The site on RecX, a regulatory protein from Azospirillum, posed a problem of mixed chemistry. Leucines and valines lay among glutamates and arginines, on helices and a short connecting loop, so a binder had to meet oily and charged side chains within the same small area.

The target sequence was: MTEAVEDCRRKFADLVKLNGISSKYIERDTERRILEDGVVRCGLTLEEARGVMRCVADDYDLVFESETDRRIRQVLDKHAGKKGKIGKKQFNQTASILRDFSNDSISEEEARRHIKRIMTDNGWQPKRAGLIPTKRWYRKIET

The starting design, a helical minibinder of 64 residues, was: MSEEEKREFYIRTFRRVAEEVDSEEVREVRREFERVVRSGRASARVAKAFLRRLLRIVLRIILQ

Co-folded model of the target and the binder:
Amino acid sequence: MTEAVEDCRRKFADLVKLNGISSKYIERDTERRILEDGVVRCGLTLEEARGVMRCVADDYDLVFESETDRRIRQVLDKHAGKKGKIGKKQFNQTASILRDFSNDSISEEEARRHIKRIMTDNGWQPKRAGLIPTKRWYRKIET
Amino acid sequence: MSEEEKREFYIRTFRRVAEEVDSEEVREVRREFERVVRSGRASARVAKAFLRRLLRIVLRIILQ
């Protein structure tokens, strides 16, 4: 039993490593599929699968979109304050943080789309910017 | 593993995972699953599909 469980943990760890070969940035849907396979194919409990995946991520410097999203939400929450508005400069700084955290594995346009999605999901609004203040800088970001 | 062993594994695992989260979405999938099991229609393939469906719901909630 213990040897069989250890074989399952090793097999699952290899699965996680293989998914990190093409990109160290693991999208949310990929994380879900990996965890599903850990439980369904490898016979791990959900807690075991999450633990093994964390260990592999730490060893191989993998970055998960779910974790990045959580950190970015915290940064945006701080910027939004009570008014719930985020300025262009704050938005650009947050995009830079996201790209740095991902080791530049995602494009600047992808990072901007991601932050806009997070803002939309949390009800945060852009501030107007420019000499003639508009929200064009934000509206042009395609999501 | 034999097909019956796989079936038993998926059913047991489904029930374990369903306890991770208390939500109406999980309860509805569990009710549907248990009806299928009681009626004798839960093959290994069917039980596996239910388990994957449950995991998508639970993981969406847990990994928010």
């Amino acid at each position: 039993m213990t040897e069989a469980v250890e074989d399952c943990r090793r097999k699952f760890a290899d699965l996680v490593k293989l998914n990190g070969i093409s990109s160290k940035y693991i999208e949310r849907d990929t994380e879900r599929r990996i965890l599903e396979d850990g439980v369904v194919r490898c016979g791990l409990t959900l807690e075991e699968a999450r633990g093994v995946m964390r260990c592999v991520a730490d060893d191989y410097d993998l970055v998960f979109e779910s974790e990045t999203d959580r950190r970015i939400r915290q940064v945006l929450d701080k910027h939004a304050g009570k008014k719930g508005k985020i300025g262009k400069k704050q938005f650009n700084q947050t995009a830079s943080i996201l790209r740095d955290f991902s080791n530049d594995s995602i494009s600047e346009e992808e990072a901007r789309r991601h932050i806009k999605r997070i803002m939309t999901d949390n009800g945060w609004q852009p501030k107007r910017a420019g000499l003639i203040p508009t929200k064009r800088w934000y509206r042009k970001i395609e999501t | 593993m034999s097909e019956e062993e796989k079936r038993e594994f998926y059913i047991r695992t489904f029930r374990r995972v369903a306890e991770e989260v208390d939500s109406e979405e999980v309860r509805e999938v569990r009710r549907e699953f248990e009806r299928v099991v009681r009626s004798g229609r839960a093959s290994a393939r069917v039980a596996k599909a239910f388990l994957r469906r449950l995991l998508r719901i639970v993981l969406r909630i847990i990994l928010q």

All structures and outcomes described here came from computational prediction and evaluation of the interface, and none was measured. At the start, the binder's third helix made most of the contacts, laying Leu51, Leu55, Leu59 and Leu63 along the target helix that carried Arg28 through Val40. The binder's Arg52 and Arg56 formed salt bridges with acidic target residues, and Phe9, on its first helix, rested against the target's Gly43. Each step made one substitution in the best design so far.

The first step, A49R in the binder's third helix, raised predicted affinity. Neither the alanine nor the arginine kept up any contact with the target, so the contacts did not explain the gain. An effect on the binder's overall charge or on its helix was possible, but remained a guess. Arg49 was carried forward.

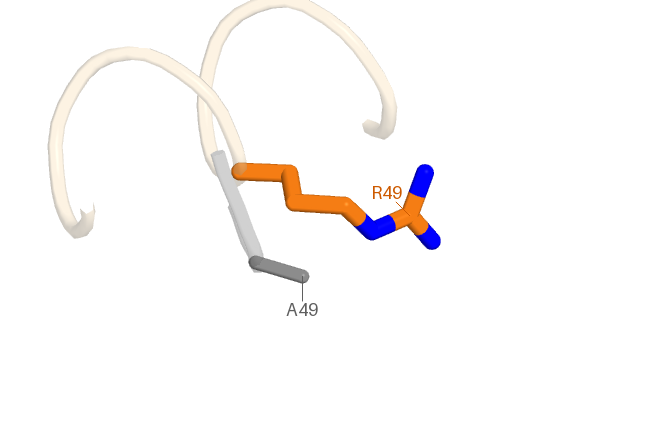
Close-up of A49R, with the old side chain in gray and the new one in orange; target residues are blue in the close-ups, but none is near enough to be drawn here. Only one of the repeated predictions is pictured each time, with dashes for its possible hydrogen bonds; the description keeps to bonds found in a majority of the models.

With L63N, near the end of the third helix, predicted binding was much weaker. Leu63 had nestled against the target's Glu31 and Leu35 and made a backbone hydrogen bond to its Arg28. The asparagine variant could not be placed reliably on the target. Asparagine is close to leucine in size and has the same backbone, which suggested that the damage came from exchanging a nonpolar side chain for a polar amide. Leu63 stayed.

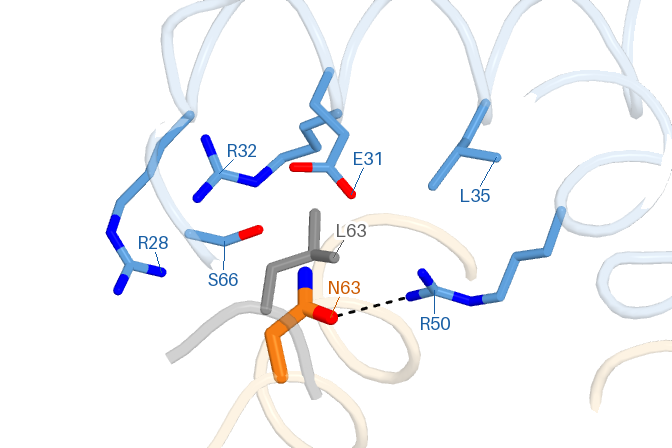
L63N, shown with the target's Arg28, Glu31, Arg32, Leu35, Arg50 and Ser66.

L55E, in the middle of the same helix, sent computed binding sharply down and was discarded. The leucine had lain against the target's Glu36 and Val39, whereas the glutamate variant yielded no dependable model of the complex. A carboxylate here would probably have to shed water beside a valine while also facing another negative charge, and both are costly.

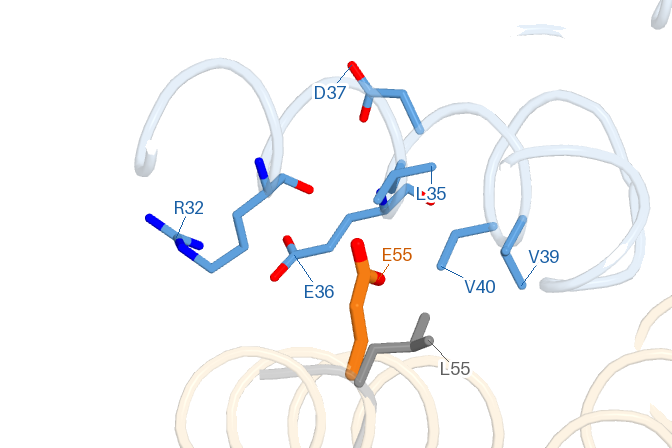
L55E laid onto the earlier design's pose, with the target's Arg32, Leu35, Glu36, Asp37, Val39 and Val40.

Y10F, in the first helix, was predicted to be neutral. Tyr10 had only grazed the target's Val40, and phenylalanine, the same ring without the hydroxyl, settled more fully against it. The closer contact brought no clear benefit, and the hydroxyl apparently contributed little. The best design so far kept its tyrosine.

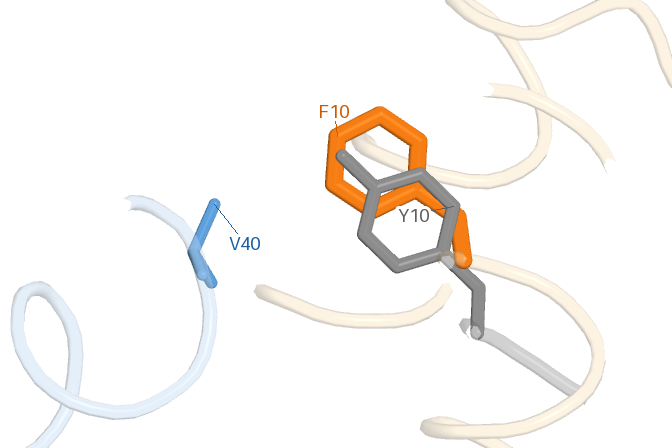
Y10F beside the target's Val40.

The next step was E20V, further along the first helix, and predicted affinity fell steeply. Glu20 had leaned on the target's Leu46, which the shorter valine scarcely reached, and the binder's Arg16 also lost its contact with the target's Thr45. Valine might have seemed a natural partner for a leucine, but reach appeared to matter more here than oiliness. Its branched shape is also less suited to a helix and may have shifted this part of the binder. Glu20 was retained.

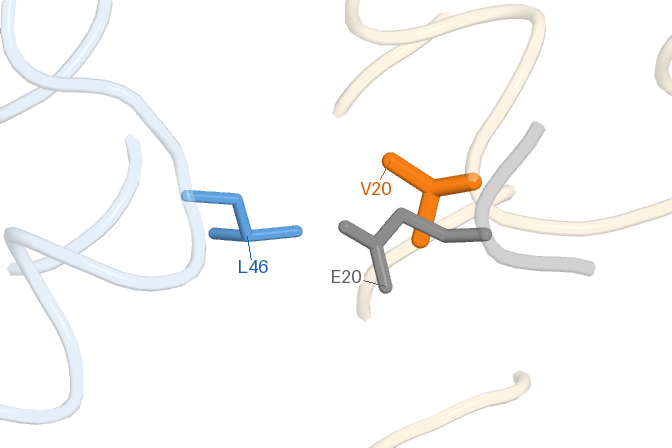
E20V beside the target's Leu46.

V58A, in the third helix, made predicted binding stronger. Valine and alanine alike only brushed the target's Leu46, and the new contacts appeared elsewhere, on the binder's first helix. There Phe9 now met the target's Cys42, and Thr13 met the target's Val39 and Gly43. A plausible reading was that the smaller side chain let the binder's helices settle differently, bringing the first closer to the target's loop. Alanine's strong preference for helices may also have helped. Ala58 joined Arg49 in the best design so far.

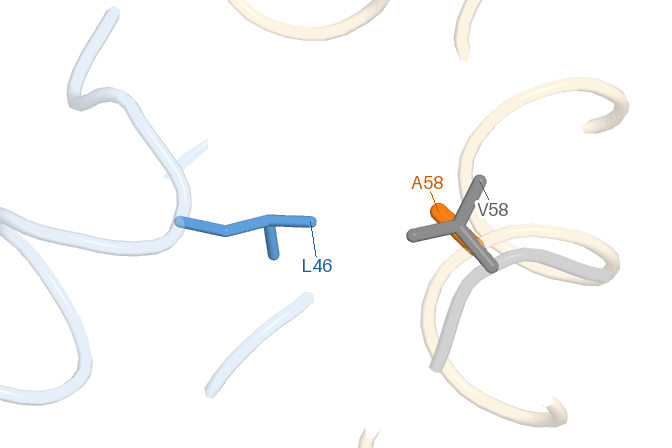
V58A beside the target's Leu46.

L55W, in the third helix, was predicted to be strongly deleterious. In the updated design Leu55 sat among the target's Glu36, Val39 and Leu46, and with tryptophan in its place no trustworthy binding arrangement emerged. Tryptophan is largely nonpolar, so nonpolar character alone did not suffice at this position. Its large, rigid rings probably could not fit the space that leucine filled. The substitution was dropped.

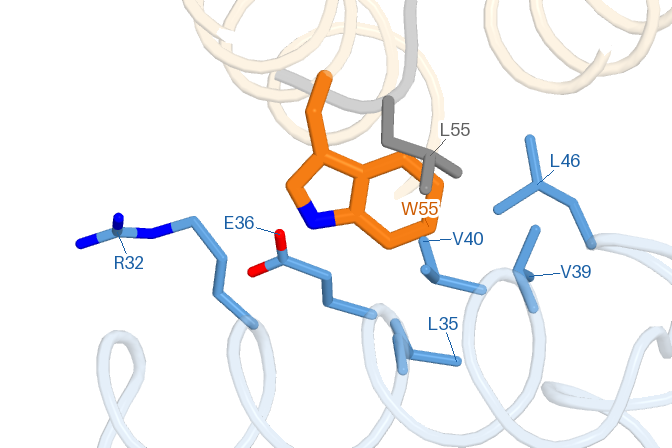
L55W among the target's Arg32, Leu35, Glu36, Val39, Val40 and Leu46.

After R16L, in the first helix, computed binding stayed about level. Arg16 had formed a salt bridge with the target's Glu48, hydrogen-bonded to the backbone of its Gly43 and rested on its Thr45. Leucine kept only the contact with Thr45. The binder's Thr13 and Leu51 also drew away from the target's Val39, and the binder's Glu20 lost a hydrogen bond to the target's Thr45. The contacts did not explain why these losses cost so little, although exposed polar bonds often gain little over bonds to water. Arg16 remained.

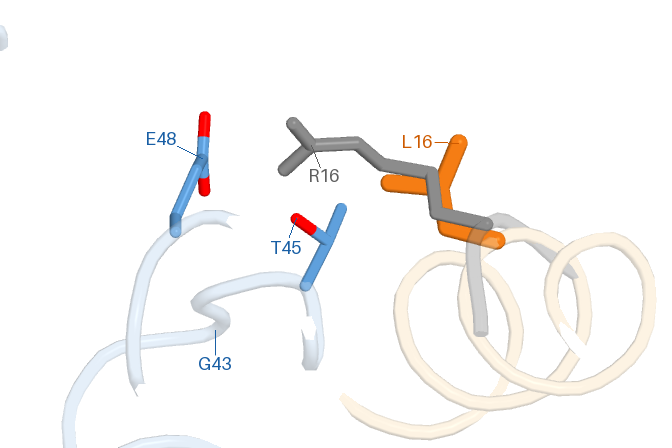
R16L with the target's Gly43, Thr45 and Glu48.

L63V, near the binder's C-terminus, left predicted affinity essentially unchanged and was not adopted. Leucine had touched the target's Glu31, Leu35 and Ser66, with a backbone hydrogen bond to its Arg28. Valine instead lay against the target's Arg28, Glu31 and Arg32, and its backbone hydrogen bond went to Arg32. The binder's Gln64 took over the backbone bond to Arg28, while its Leu51 lost contact with the target's Val39. Set beside L63N, this suggested that the helix end could adjust to a smaller side chain provided it was still nonpolar.

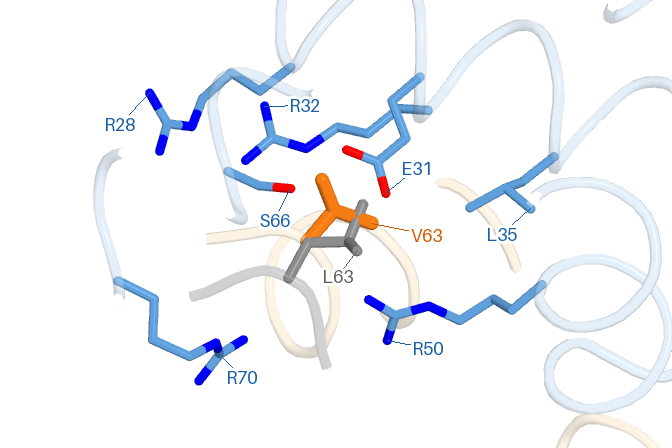
L63V with nearby target residues, including Arg28, Glu31, Arg32, Leu35 and Ser66.

For L59E, a turn back along the third helix, predicted binding was far weaker. Leu59 had been surrounded by the target's Arg32, Leu35, Glu36 and Leu46, and the glutamate variant found no well-defined position on the target. Pairing with Arg32 was conceivable, but it probably could not repay the burial of a charge between leucines and next to another glutamate. Leu59 was kept.

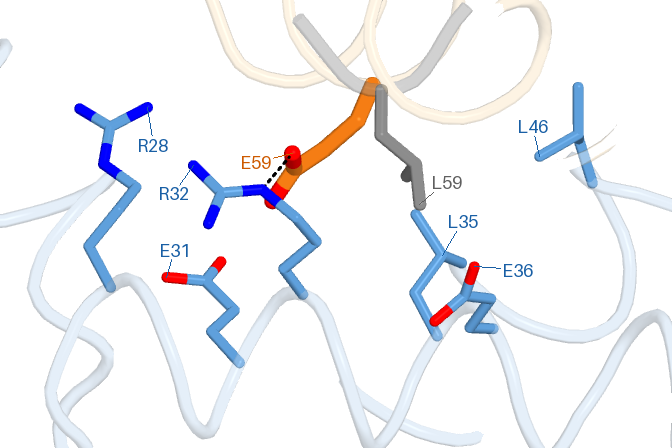
L59E among the target's Arg28, Glu31, Arg32, Leu35, Glu36 and Leu46.

L51H, earlier in the third helix, caused a large fall in predicted affinity. Leu51 had covered the target's Val39 and Val40, and with histidine the modelled complex became too uncertain to interpret. Valine side chains offer no hydrogen-bonding partners, so the flat, polar imidazole was presumably a poor match in both chemistry and shape. The leucine stayed in place.

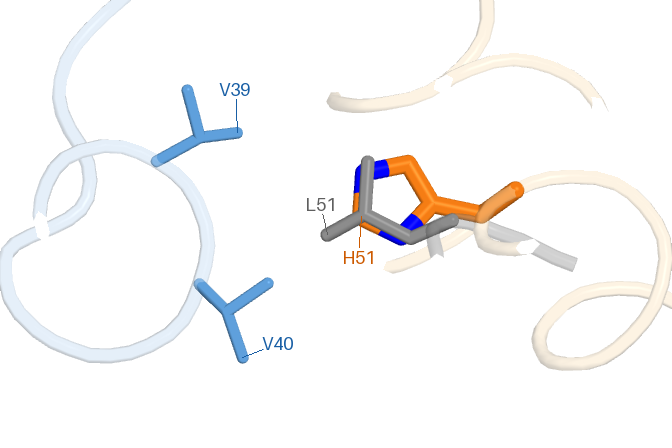
L51H with the target's Val39 and Val40.

The charge reversal R56E, also in the third helix, was predicted to have no appreciable effect. Arg56 had formed a salt bridge with the target's Glu36 in the starting design, but by now it hardly reached that residue, and glutamate made no lasting target contact. The binder's Arg52 lost its own salt bridge to Glu36, and its Lys48 left the target's Val40. These interactions at the rim of the interface thus seemed to carry little weight. R56E was not carried forward.

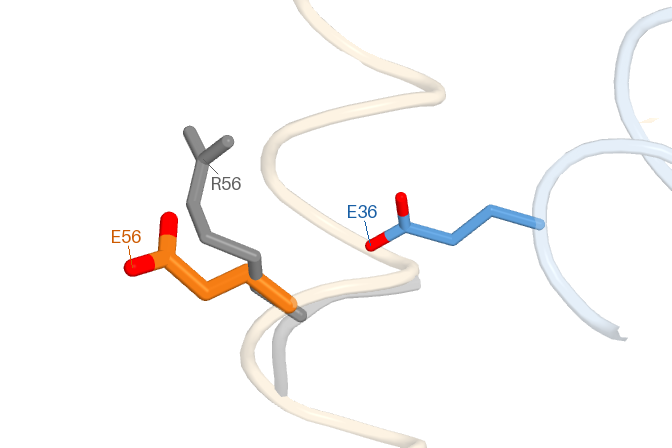
R56E beside the target's Glu36.

With R52K, a turn away, computed binding held roughly steady. Arg52 had paired with the target's Glu36 and lain across its Val40, while the shorter lysine kept the positive charge but made only glancing contact with either. As in the previous step, the salt bridge disappeared without a clear penalty, which strengthened the inference that it was dispensable. The best design so far retained Arg52.

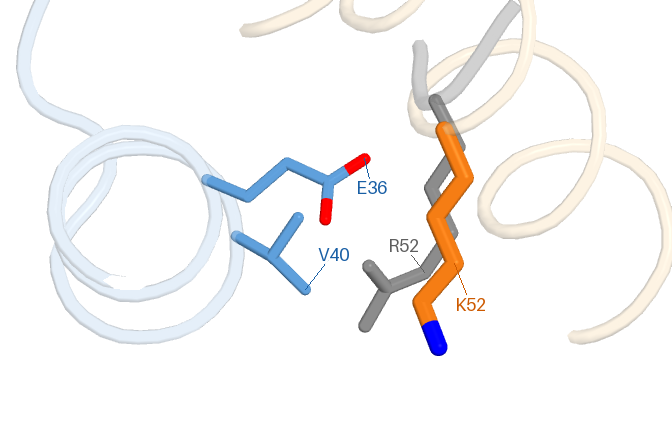
R52K with the target's Glu36 and Val40.

The charge reversal E20K, in the first helix, was predicted to be highly deleterious. By this stage Glu20 lay against the target's Thr45 and Leu46, and hydrogen-bonded to Thr45 and to the backbone of Leu46 and Glu47. It also sat close to the like charge of the target's Glu47, which might have argued for a positive residue. Lysine did touch Glu47, but it made none of those hydrogen bonds. The first-helix contacts gained with V58A vanished too, and a new salt bridge from the binder's Arg52 to the target's Asp37 did not compensate. The carboxylate probably anchored the first helix by accepting hydrogen bonds at the start of a target helix, which neither a lysine nor a valine side chain can do. Glu20 stayed.

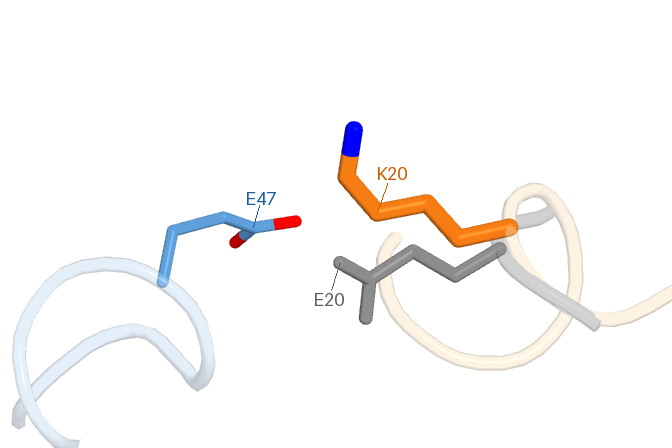
E20K beside the target's Glu47, with the old binder laid onto the new pose.

L55Y, in the third helix, lowered predicted affinity greatly and was set aside. Leucine's fit against the target's Glu36, Val39 and Leu46 gave way to a complex with no reliable geometry. Tyrosine, like tryptophan, probably brought too much rigid bulk. Together with the glutamate result, this pointed to a position that was selective for both size and nonpolar character.

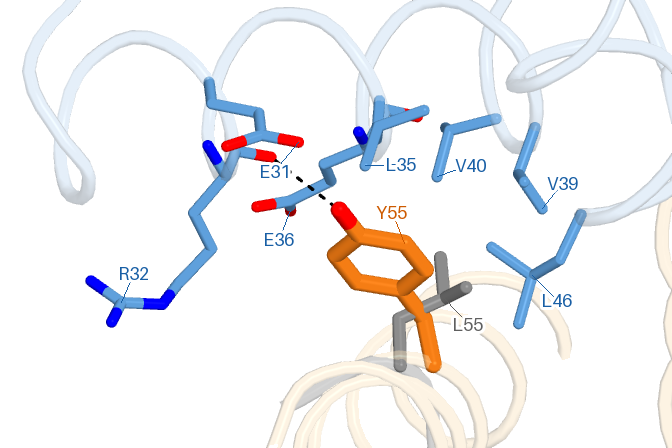
L55Y with nearby target residues, including Leu35, Glu36, Val39, Val40 and Leu46.

After L51F, in the same helix, computed binding went far down. Whereas leucine had fitted over the target's Val39 and Val40, the phenylalanine variant could not be positioned with any certainty. Phenylalanine is nonpolar, so polarity alone could not account for the losses at this position. It shares a flat ring with histidine, which made shape the likelier common cause. Leu51 was retained.

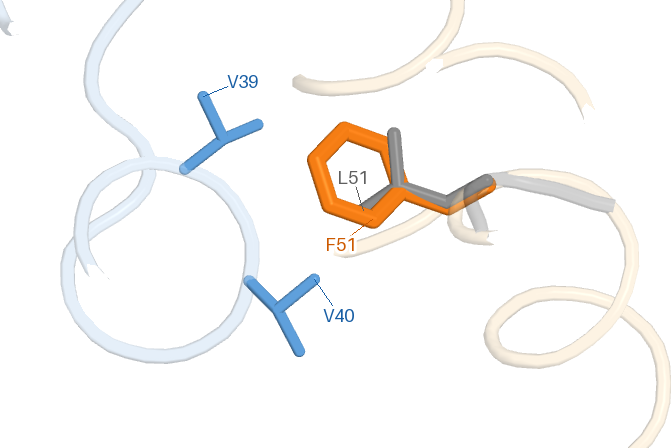
L51F laid onto the earlier design's pose, with the target's Val39 and Val40.

Y10M, in the first helix, left predicted binding about as strong as before and was not kept. Methionine skimmed the target's Val40 just as tyrosine had. Since two aromatic side chains and a flexible one fared alike, position 10 appeared to be peripheral to the interface.

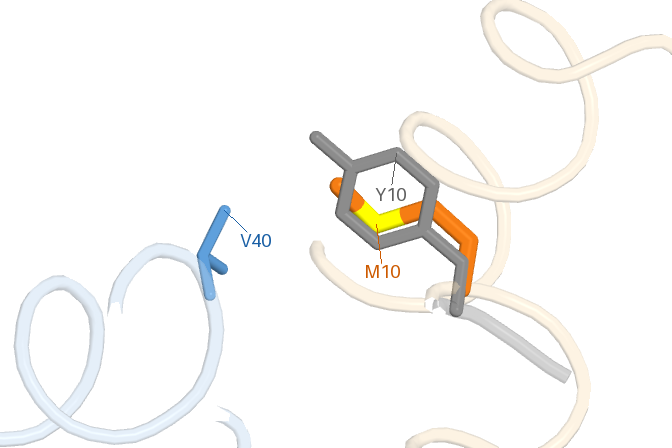
Y10M beside the target's Val40.

The best design overall carried A49R and V58A. Its interface was modelled with confidence, and its predicted binding was much stronger than that of the start.

Its sequence was: MSEEEKREFYIRTFRRVAEEVDSEEVREVRREFERVVRSGRASARVAKRFLRRLLRIALRIILQ

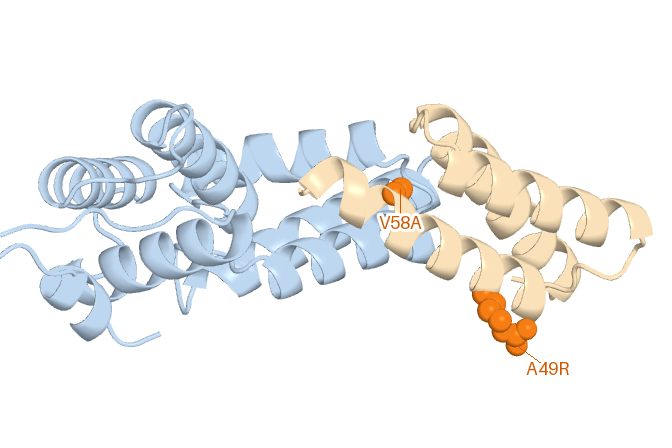
The whole final complex, with the target in pale blue, the binder in pale orange and the side chains from A49R and V58A as orange spheres.

For this target, the predictions favored an aliphatic stripe on the binder's third helix. Leu51 covered the target's Val39 and Val40, Leu55 met its Glu36, Val39 and Leu46, and Leu59 sat among its Arg32, Leu35, Glu36 and Leu46. Binder position 63 accepted leucine or valine. On the first helix they favored Glu20, hydrogen-bonded to the target's Thr45 and the backbone just beyond it, despite the negative charge nearby. They also favored alanine at binder position 58 and arginine at 49, apparently for indirect reasons, while the binder's positions 10, 16, 52 and 56 tolerated the substitutions tried, even when salt bridges were lost. What the predictions argued against in the binder was glutamate at 55 or 59, aromatic rings at 51 or 55, a polar amide at 63, and giving up the carboxylate at 20.